The target is a SWIM zinc finger domain-containing protein from Nocardia.

Target sequence: MTTPWTEDQVTALAPDASSLSAARKLVSRWQESGQHGAALWGRCQGSGATPYQTIVDLSGPAYRCSCPSRKFPCKHALSLLLRWAAGEVAVVAETADYAASWLGGRGGRAPPPPPPPPPTPPTPAHRRGRGAA

Starting binder sequence: MEYTYEELEAMYEKEELKTDKELIKYAMLNFLKMGTYENFEDYKGEFEEFLEDNDFSEKEKKKGLEQAKLLFKKYIEKKNQ

Co-folded model of the target and the binder:
């Protein structure tokens, strides 16, 4: 089965420092999380009644979340990966229904996969805009 | 012309939302489609986090919040019918 990536490998995926900071604040908000094979999922409490449903396909990786983030991965996916890296996601016998539905195609279609994780960068906050500043 | 939620969702999935206004409109609708909110303060809280997390200007955040308040009134009226 897929073993957890290190925290350093997960933090290297963050699009910026503020996304990582937000993801760390969310780690106590997960109502459930689980892993089966390469599938990682959970429900993260927001301010509304309905939690965010977040899925990671570790084989791609590919990410899905019910939030409308334009940053990739979103803070919820980063947070779930941080929990997983910390050993806080239990390996279970079956994939949660909402994650299995997405992995098999949401209503018969699949969203495009995200790009693979980059190598560990020397300055994770802004690789393209690093310059001398 | 205004896009429907379904059109905005399709554009979001294809990474075709080209302006901040389109993305903010999509998010405003998406939160109400994907979530359930009992009061505006909870909806506002999630929407403000989205606006902050995604690096929108203060001007765009203010405009978005004004539109979100009006949209939420319609949402609550429909929910309470």
């Amino acid at each position: 089965m897929t073993t957890p990536w290190t925290e350093d490998q997960v933090t290297a995926l963050a699009p910026d420092a503020s996304s990582l900071s937000a993801a760390r604040k969310l780690v106590s908000r997960w109502q459930e999380s689980g892993q089966h094979g390469a599938a990682l999922w959970g429900r993260c409490q927001g301010s509304g009644a309905t939690p965010y449903q977040t899925i990671v396909d570790l084989s791609g990786p590919a990410y899905r979340c019910s939030c409308p983030s334009r940053k990739f991965p979103c803070k919820h996916a980063l947070s779930l990966l941080l929990r997983w890296a910390a050993g806080e996601v239990a390996v279970v016998a079956e994939t949660a229904d909402y994650a299995a539905s997405w992995l098999g195609g949401r209503g018969g279609r699949a969203p495009p996969p995200p790009p693979p994780p980059p190598p560990t960068p020397p300055t994770p906050a802004h690789r393209r805009g690093r310059g001398a500043a | 012309m205004e896009y429907t939620y379904e059109e905005l969702e399709a554009m979001y999935e294809k990474e075709e939302l080209k302006t901040d206004k389109e993305l903010i409109k999509y998010a405003m609708l998406n939160f109400l489609k994907m979530g359930t909110y009992e009061n505006f303060e909870d909806y506002k809280g999630e929407f403000e986090e989205f606006l902050e997390d995604n690096d929108f200007s203060e001007k765009e955040k203010k405009k978005g919040l004004e539109q979100a308040k009006l949209l939420f009134k319609k949402y609550i009226e429909k929910k309470n019918q």

The structures and outcomes that follow come from computation, so they are plausible predictions that no measurement has verified.

## Variant 1: F56K

We begin with the starting design as the reference, the best binder so far. Its loop residue Phe56 rests against the target's Arg70, and F56K replaces it with lysine.

Predicted affinity decreases sharply. Lys56 puts a positive charge beside Arg70, which also loses its salt bridge to the binder's Asp20 and its backbone hydrogen bond to the binder's Asn54. Repulsion probably unsettles this whole corner, and a new salt bridge from the binder's Glu49 to the target's Arg29 does not compensate.

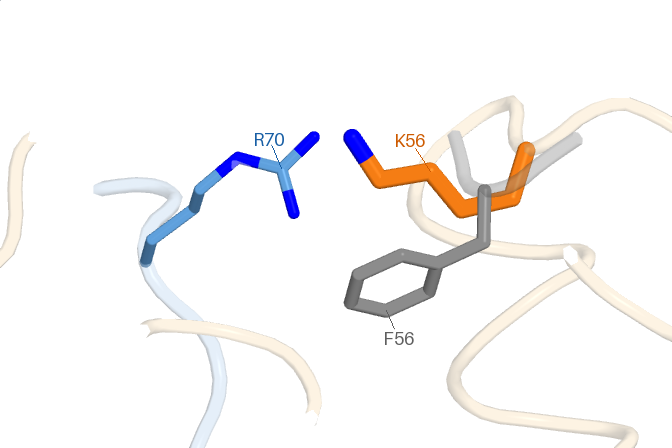
F56K beside the target's Arg70, with the old side chain in gray, the new one in orange and target residues in blue. In every panel, a dashed line is a polar contact in that particular model; the discussion ignores those that don't recur across predictions.

## Variant 2: E15R

The binder's Glu15 sits in a loop and has no lasting contact with the target. E15R reverses its charge.

The mutation is predicted to strengthen binding, and it joins the reference. Arg15 reaches the target's Phe72 and Pro112. A long, positive side chain suits an aromatic face, which may explain the gain.

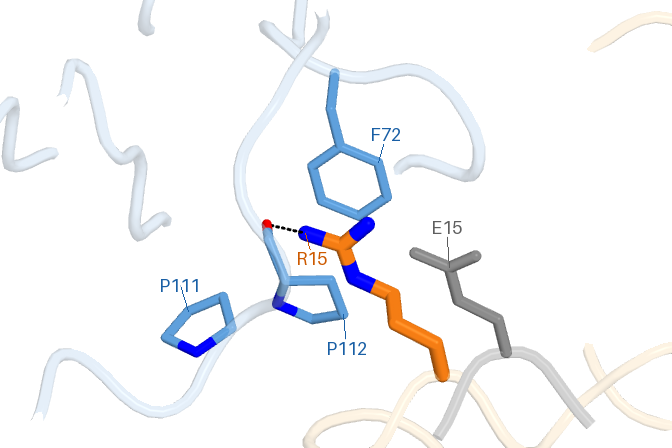
E15R with the target's Phe72, Pro111 and Pro112.

## Variant 3: L23M

In the binder's second helix, Leu23 leans on the target's Arg70. L23M exchanges it for methionine.

Predicted affinity increases, so we carry Met23 forward. It touches the target's Pro68 and Ser69 as well as Arg70, while the binder's Tyr12 shifts its packing from Ser69 to Phe72. The cause is uncertain, but an unbranched side chain may fit here more easily than leucine.

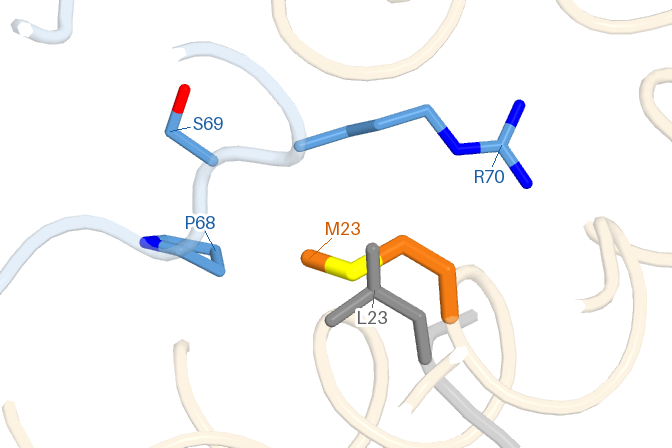
L23M with the target's Pro68, Ser69 and Arg70.

## Variant 4: A27I

One turn along that helix, the binder's Ala27 lies against the target's Pro68. A27I introduces a larger, branched side chain.

This is predicted to destabilize the complex severely. Ile27 still meets Pro68, but the binder's Met23, Phe31 and Met34 lose their packing on the target's Ser69, Tyr52 and Ser66, respectively. The added bulk probably wedges the helix out of position, despite some new contacts from the third helix.

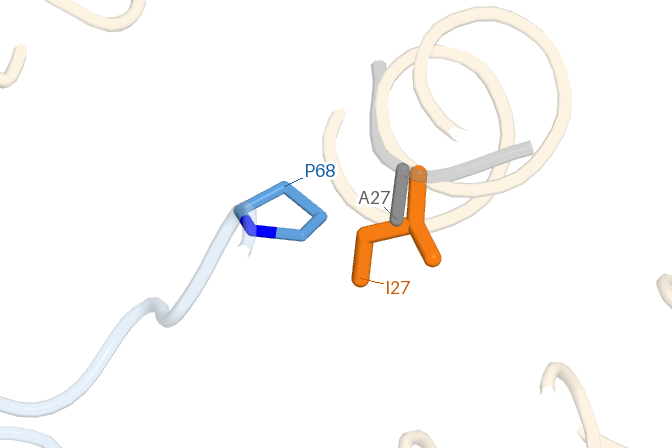
A27I against the target's Pro68.

## Variant 5: N30G

Asn30, also in the binder's second helix, only grazes the target's Ser66, Cys67 and Pro68. N30G removes its side chain.

The change is predicted to weaken binding. Gly30 makes no steady contact, and the binder's Asp42 loses a backbone hydrogen bond to the target's Ser47. With so little direct contact at stake, a likely cause is glycine's tendency to loosen a helix.

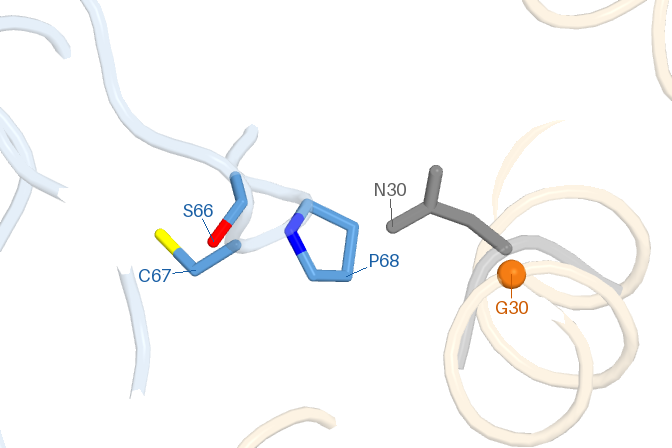
N30G near the target's Ser66, Cys67 and Pro68.

## Variant 6: D20E

Early in the second helix, the binder's Asp20 forms a salt bridge with the target's Arg70. D20E keeps the charge and adds a methylene group.

Predicted affinity decreases. The salt bridge disappears, and Glu20 hardly reaches Arg70. The longer side chain apparently carries its charge to the wrong place.

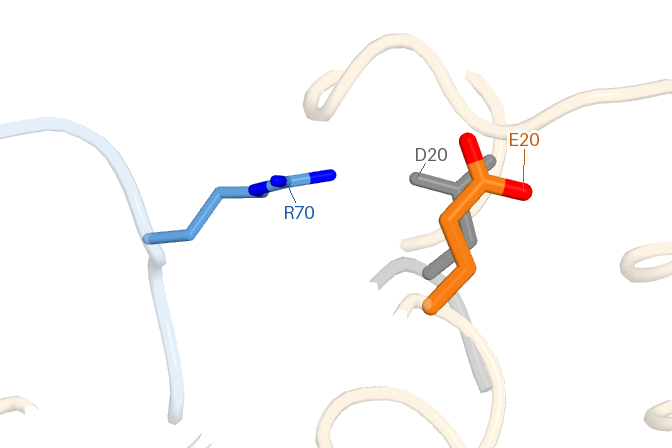
D20E beside the target's Arg70.

## Variant 7: A27L

We return to the binder's Ala27, which contacts the target's Pro68. A27L tries leucine, whose branch lies farther from the backbone than isoleucine's.

Here too, the mutation is predicted to weaken binding greatly. Leu27 touches Pro68, and the binder's Phe50 picks up contacts, but its Met23 and Met34 again lose the target's Ser69 and Ser66. Since both branching patterns cost so much, the problem is probably size.

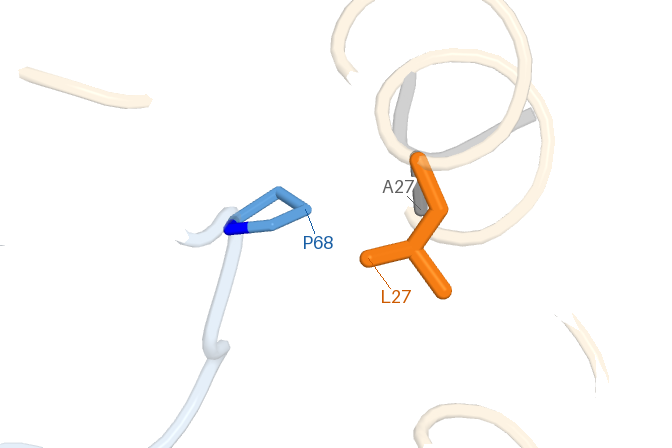
A27L against the target's Pro68.

## Variant 8: F31V

From the second helix, the binder's Phe31 contacts both Tyr52 and Pro68 of the target. F31V substitutes a small aliphatic side chain.

There is a large decrease in predicted affinity. Val31 loses Tyr52 and only brushes Pro68, and the binder's Met23 and Met34 also lose packing. Valine seems too short to span the two target rings, and the helix may settle differently as a result.

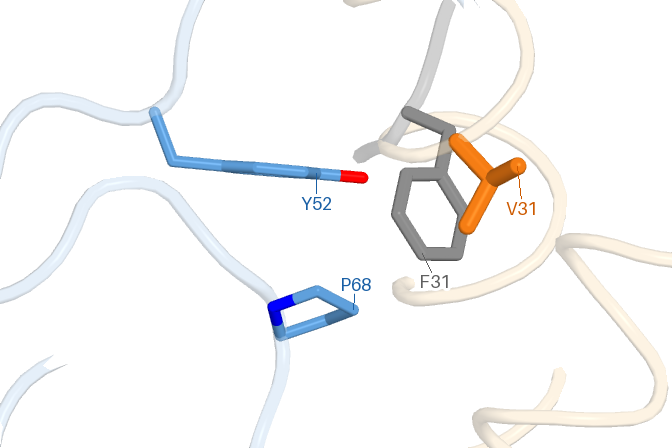
F31V with the target's Tyr52 and Pro68.

## Variant 9: M23S

The binder's Met23 lies across the target's Pro68, Ser69 and Arg70. M23S makes it small and polar.

Predicted affinity is essentially unchanged, and the reference keeps methionine. Ser23 just skims Arg70, while the binder's Tyr12 regains its packing on Ser69. Methionine's contacts therefore seem dispensable, and the earlier gain may owe more to removing leucine.

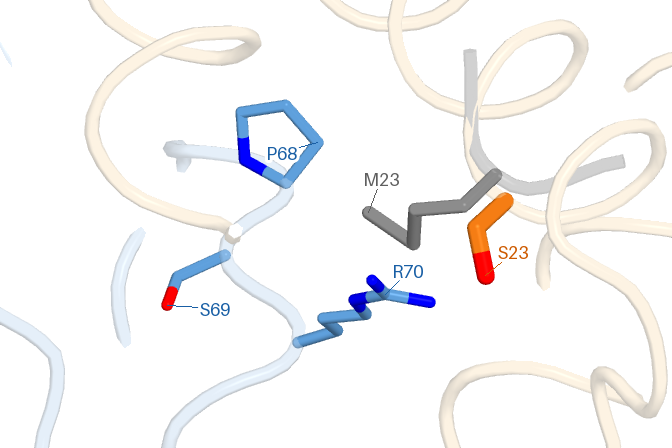
M23S with the target's Pro68, Ser69 and Arg70.

## Variant 10: F31I

Next, F31I puts isoleucine in place of the binder's Phe31, the ring that touches the target's Tyr52 and Pro68.

This is predicted to destabilize the complex, though less than valine did. Ile31 holds on to Pro68 but misses Tyr52. Its extra carbon probably recovers some packing, without matching the reach of the aromatic ring.

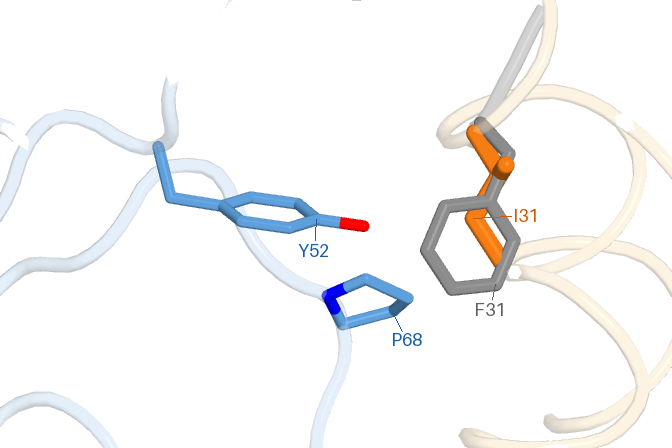
F31I with the target's Tyr52 and Pro68.

## Variant 11: E46D

In the binder's third helix, Glu46 sits against the target's Gly46, Ser47 and Tyr52 and hydrogen-bonds to the latter two. E46D shortens it.

The shorter acid is predicted to stabilize the complex and becomes part of the reference. Asp46 gives up packing on Tyr52 but keeps the hydrogen bonds, adding one from its own backbone to Ser47 and another to the backbone of the target's Gly48. It probably lets this target loop nestle closer. Elsewhere, the binder's Asn30 and Asp55 gain hydrogen bonds to the target's Ser66 and Arg70.

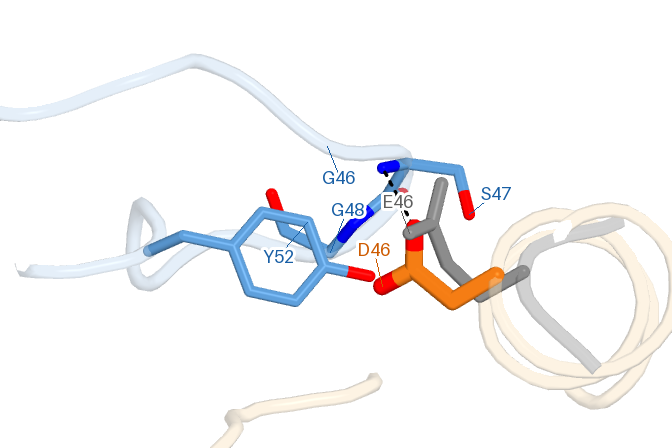
E46D with the target's Gly46, Ser47, Gly48 and Tyr52.

## Variant 12: Y26R

The binder's Tyr26, in the second helix, covers the target's Pro68 and hydrogen-bonds to its Arg109. Y26R swaps in arginine.

We see predicted affinity decrease. Arg26 scarcely contacts Pro68 and loses the bond to Arg109, while the binder's Met23 comes away from Pro68 and Ser69. A flat ring likely suits proline better than a flexible, charged chain does.

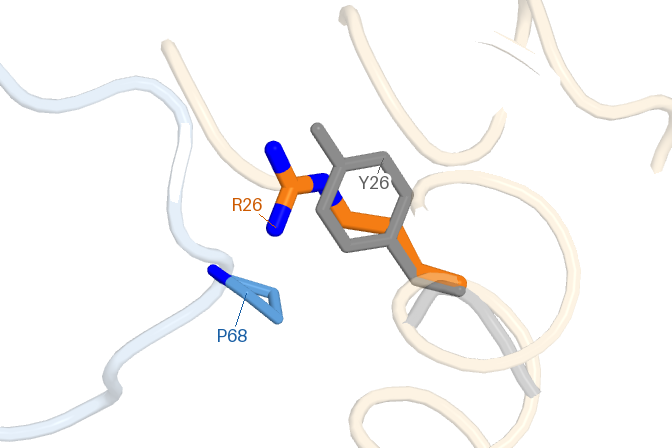
Y26R near the target's Pro68, with the old binder laid onto the new pose.

## Variant 13: R15K

In the current reference, the binder's Arg15 rests on the target's Phe72. R15K offers a different positive group.

The predicted effect on binding is negligible, and arginine stays. Lys15 also lies against Phe72, suggesting that either long, positive side chain can serve.

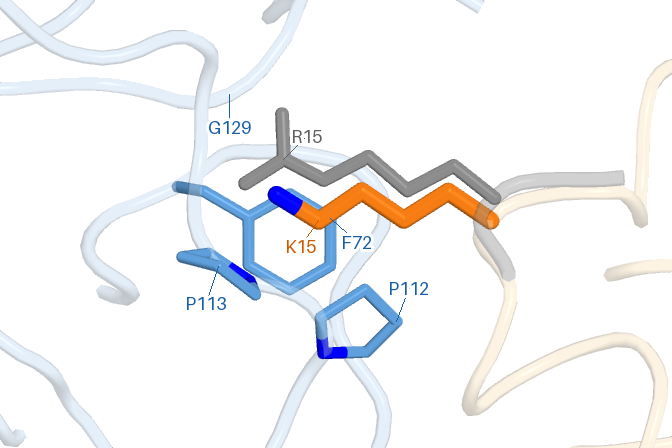
R15K with the target's Phe72, Pro112, Pro113 and Gly129.

## Variant 14: N30S

The binder's Asn30 now hydrogen-bonds to the target's Arg109 and the backbone of its Ser66. N30S trims it to serine.

Predicted affinity holds steady, and we keep asparagine. Ser30 loses those bonds and makes only slight contact with Ser66, so they probably contribute little. This fits the idea that glycine's cost came from backbone flexibility.

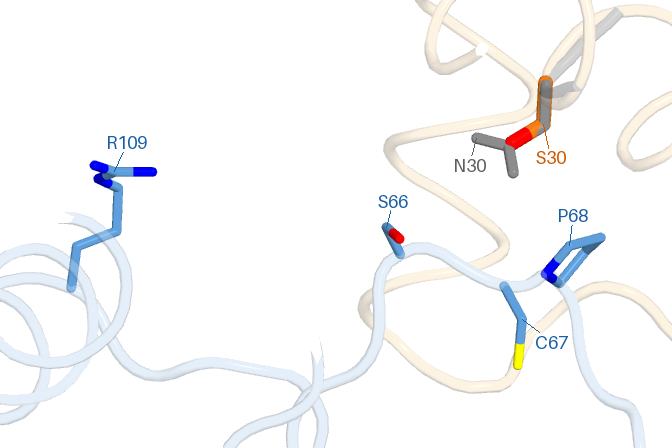
N30S with the target's Ser66, Cys67, Pro68 and Arg109.

## Variant 15: M23K

At this stage the binder's Met23 contacts the target's Pro68 and Ser69. M23K introduces a positive charge.

The complex is predicted to be about as stable as before, so the reference stands. Lys23 lies along the target's Arg70 despite their like charges. Packing may offset the repulsion, but the contacts do not settle why lysine is tolerated here and so costly at binder position 56.

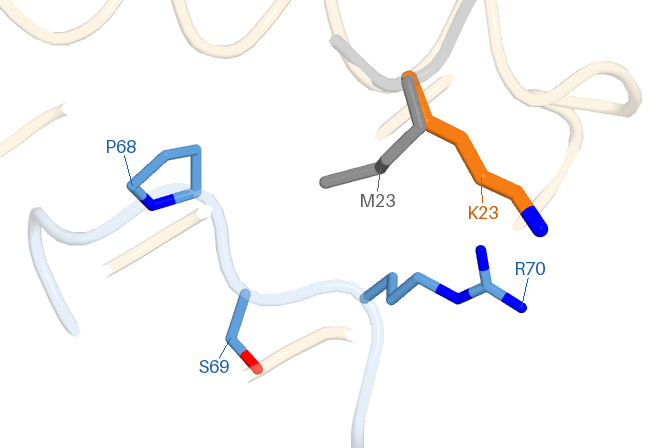
M23K with the target's Pro68, Ser69 and Arg70.

## Variant 16: E13F

Glu13, in the binder's first helix, has only a glancing contact with the target's Pro112. E13F replaces it with an aromatic residue.

Little changes in predicted affinity, and the mutation is not kept. Phe13 finds the target's Arg64, while the binder's Asn30 trades its bond to Ser66 for packing on Pro68. The new contact may be too peripheral to matter.

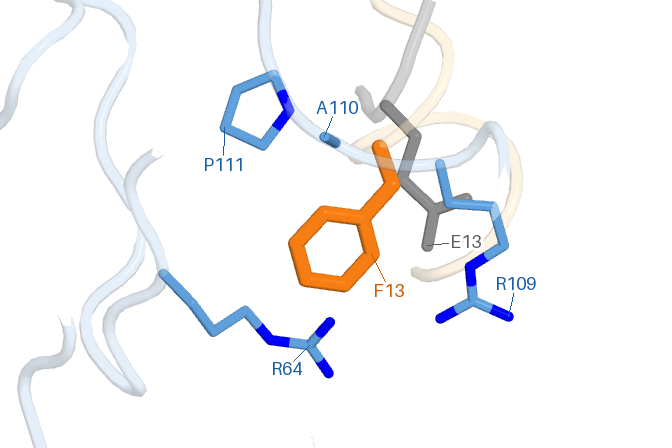
E13F with the target's Arg64, Arg109, Ala110 and Pro111.

## Variant 17: Y37S

In the loop after the binder's second helix, Tyr37 lies over the target's Gly48. Y37S takes away the ring.

This mutation is predicted to weaken binding. Ser37 has no stable contact, and the neighboring Thr36 loses its hydrogen bonds to the target's Ala49 and Thr50, although the binder's Met34 gains contacts with Thr50 and Tyr52. Glycine leaves backbone exposed for a ring to lie on, and that contact probably holds the two loops in register.

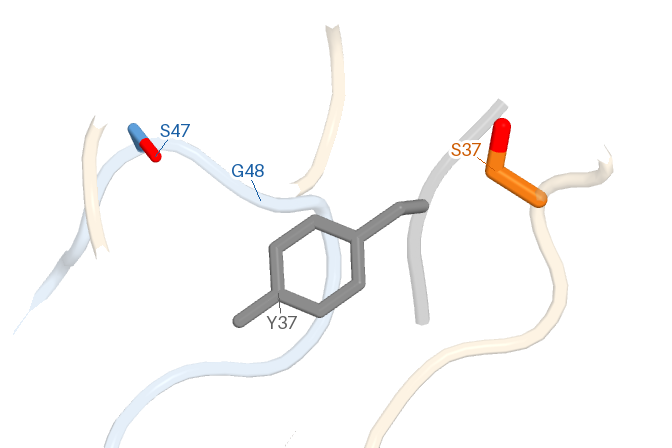
Y37S with the target's Ser47 and Gly48.

## Variant 18: N54K

In the loop after the third helix, the binder's Asn54 nestles against the target's Arg70, with hydrogen bonds involving both residues' backbones. N54K replaces it with lysine.

Predicted affinity decreases steeply. The binder can no longer be placed with confidence, so there are no new contacts to interpret. Plausibly, lysine cannot reproduce asparagine's compact hydrogen bonding and brings an unwelcome charge beside Arg70.

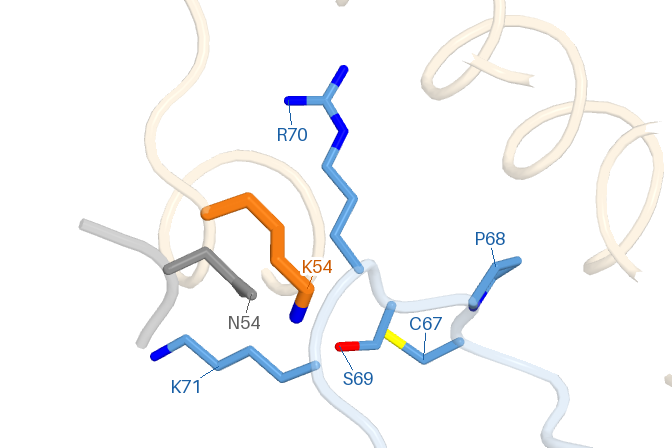
N54K with the target's Cys67, Pro68, Ser69, Arg70 and Lys71.

## The resulting design

The best design combines E15R, L23M and E46D. It is predicted to bind much more strongly than the starting design, with a confidently modelled interface.

Final binder sequence: MEYTYEELEAMYEKRELKTDKEMIKYAMLNFLKMGTYENFEDYKGDFEEFLEDNDFSEKEKKKGLEQAKLLFKKYIEKKNQ

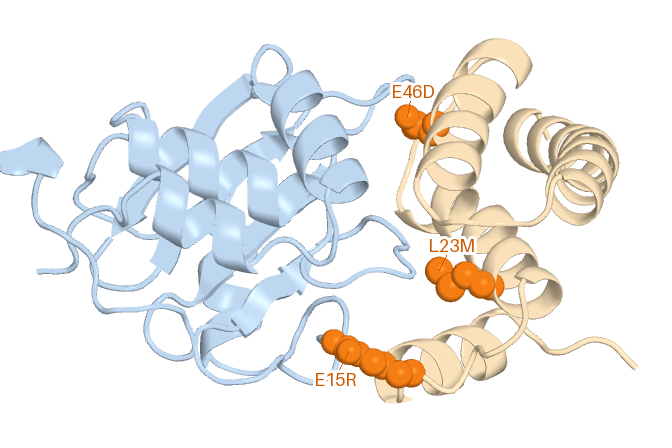
The whole final complex, with the target in pale blue, the binder in pale orange and the side chains that differ from the start as orange spheres.

## What this target wants

The predictions favor a close fit around the target's Pro68, with a small alanine at binder position 27 and aromatic rings at 26 and 31, the latter also reaching the target's Tyr52. Bulk at 27 and smaller aliphatic residues at 31 are best avoided.

Around the target's Arg70, they favor the binder's short acid Asp20, compact amide Asn54 and aromatic Phe56. Lysine at 54 or 56 carries a heavy predicted cost. The binder's Glu49, Asp53 and Asp55 pair with the target's Lys75 and Lys71, though no variant tests them.

The target loop from Gly46 to Thr50 is best met by aspartate at binder position 46 and tyrosine at 37, and the target's Phe72 by arginine or lysine at 15. Elsewhere the predictions leave more freedom: binder position 13 accepts glutamate or phenylalanine, 23 accepts methionine, serine or lysine, and 30 accepts asparagine or serine but disfavors glycine.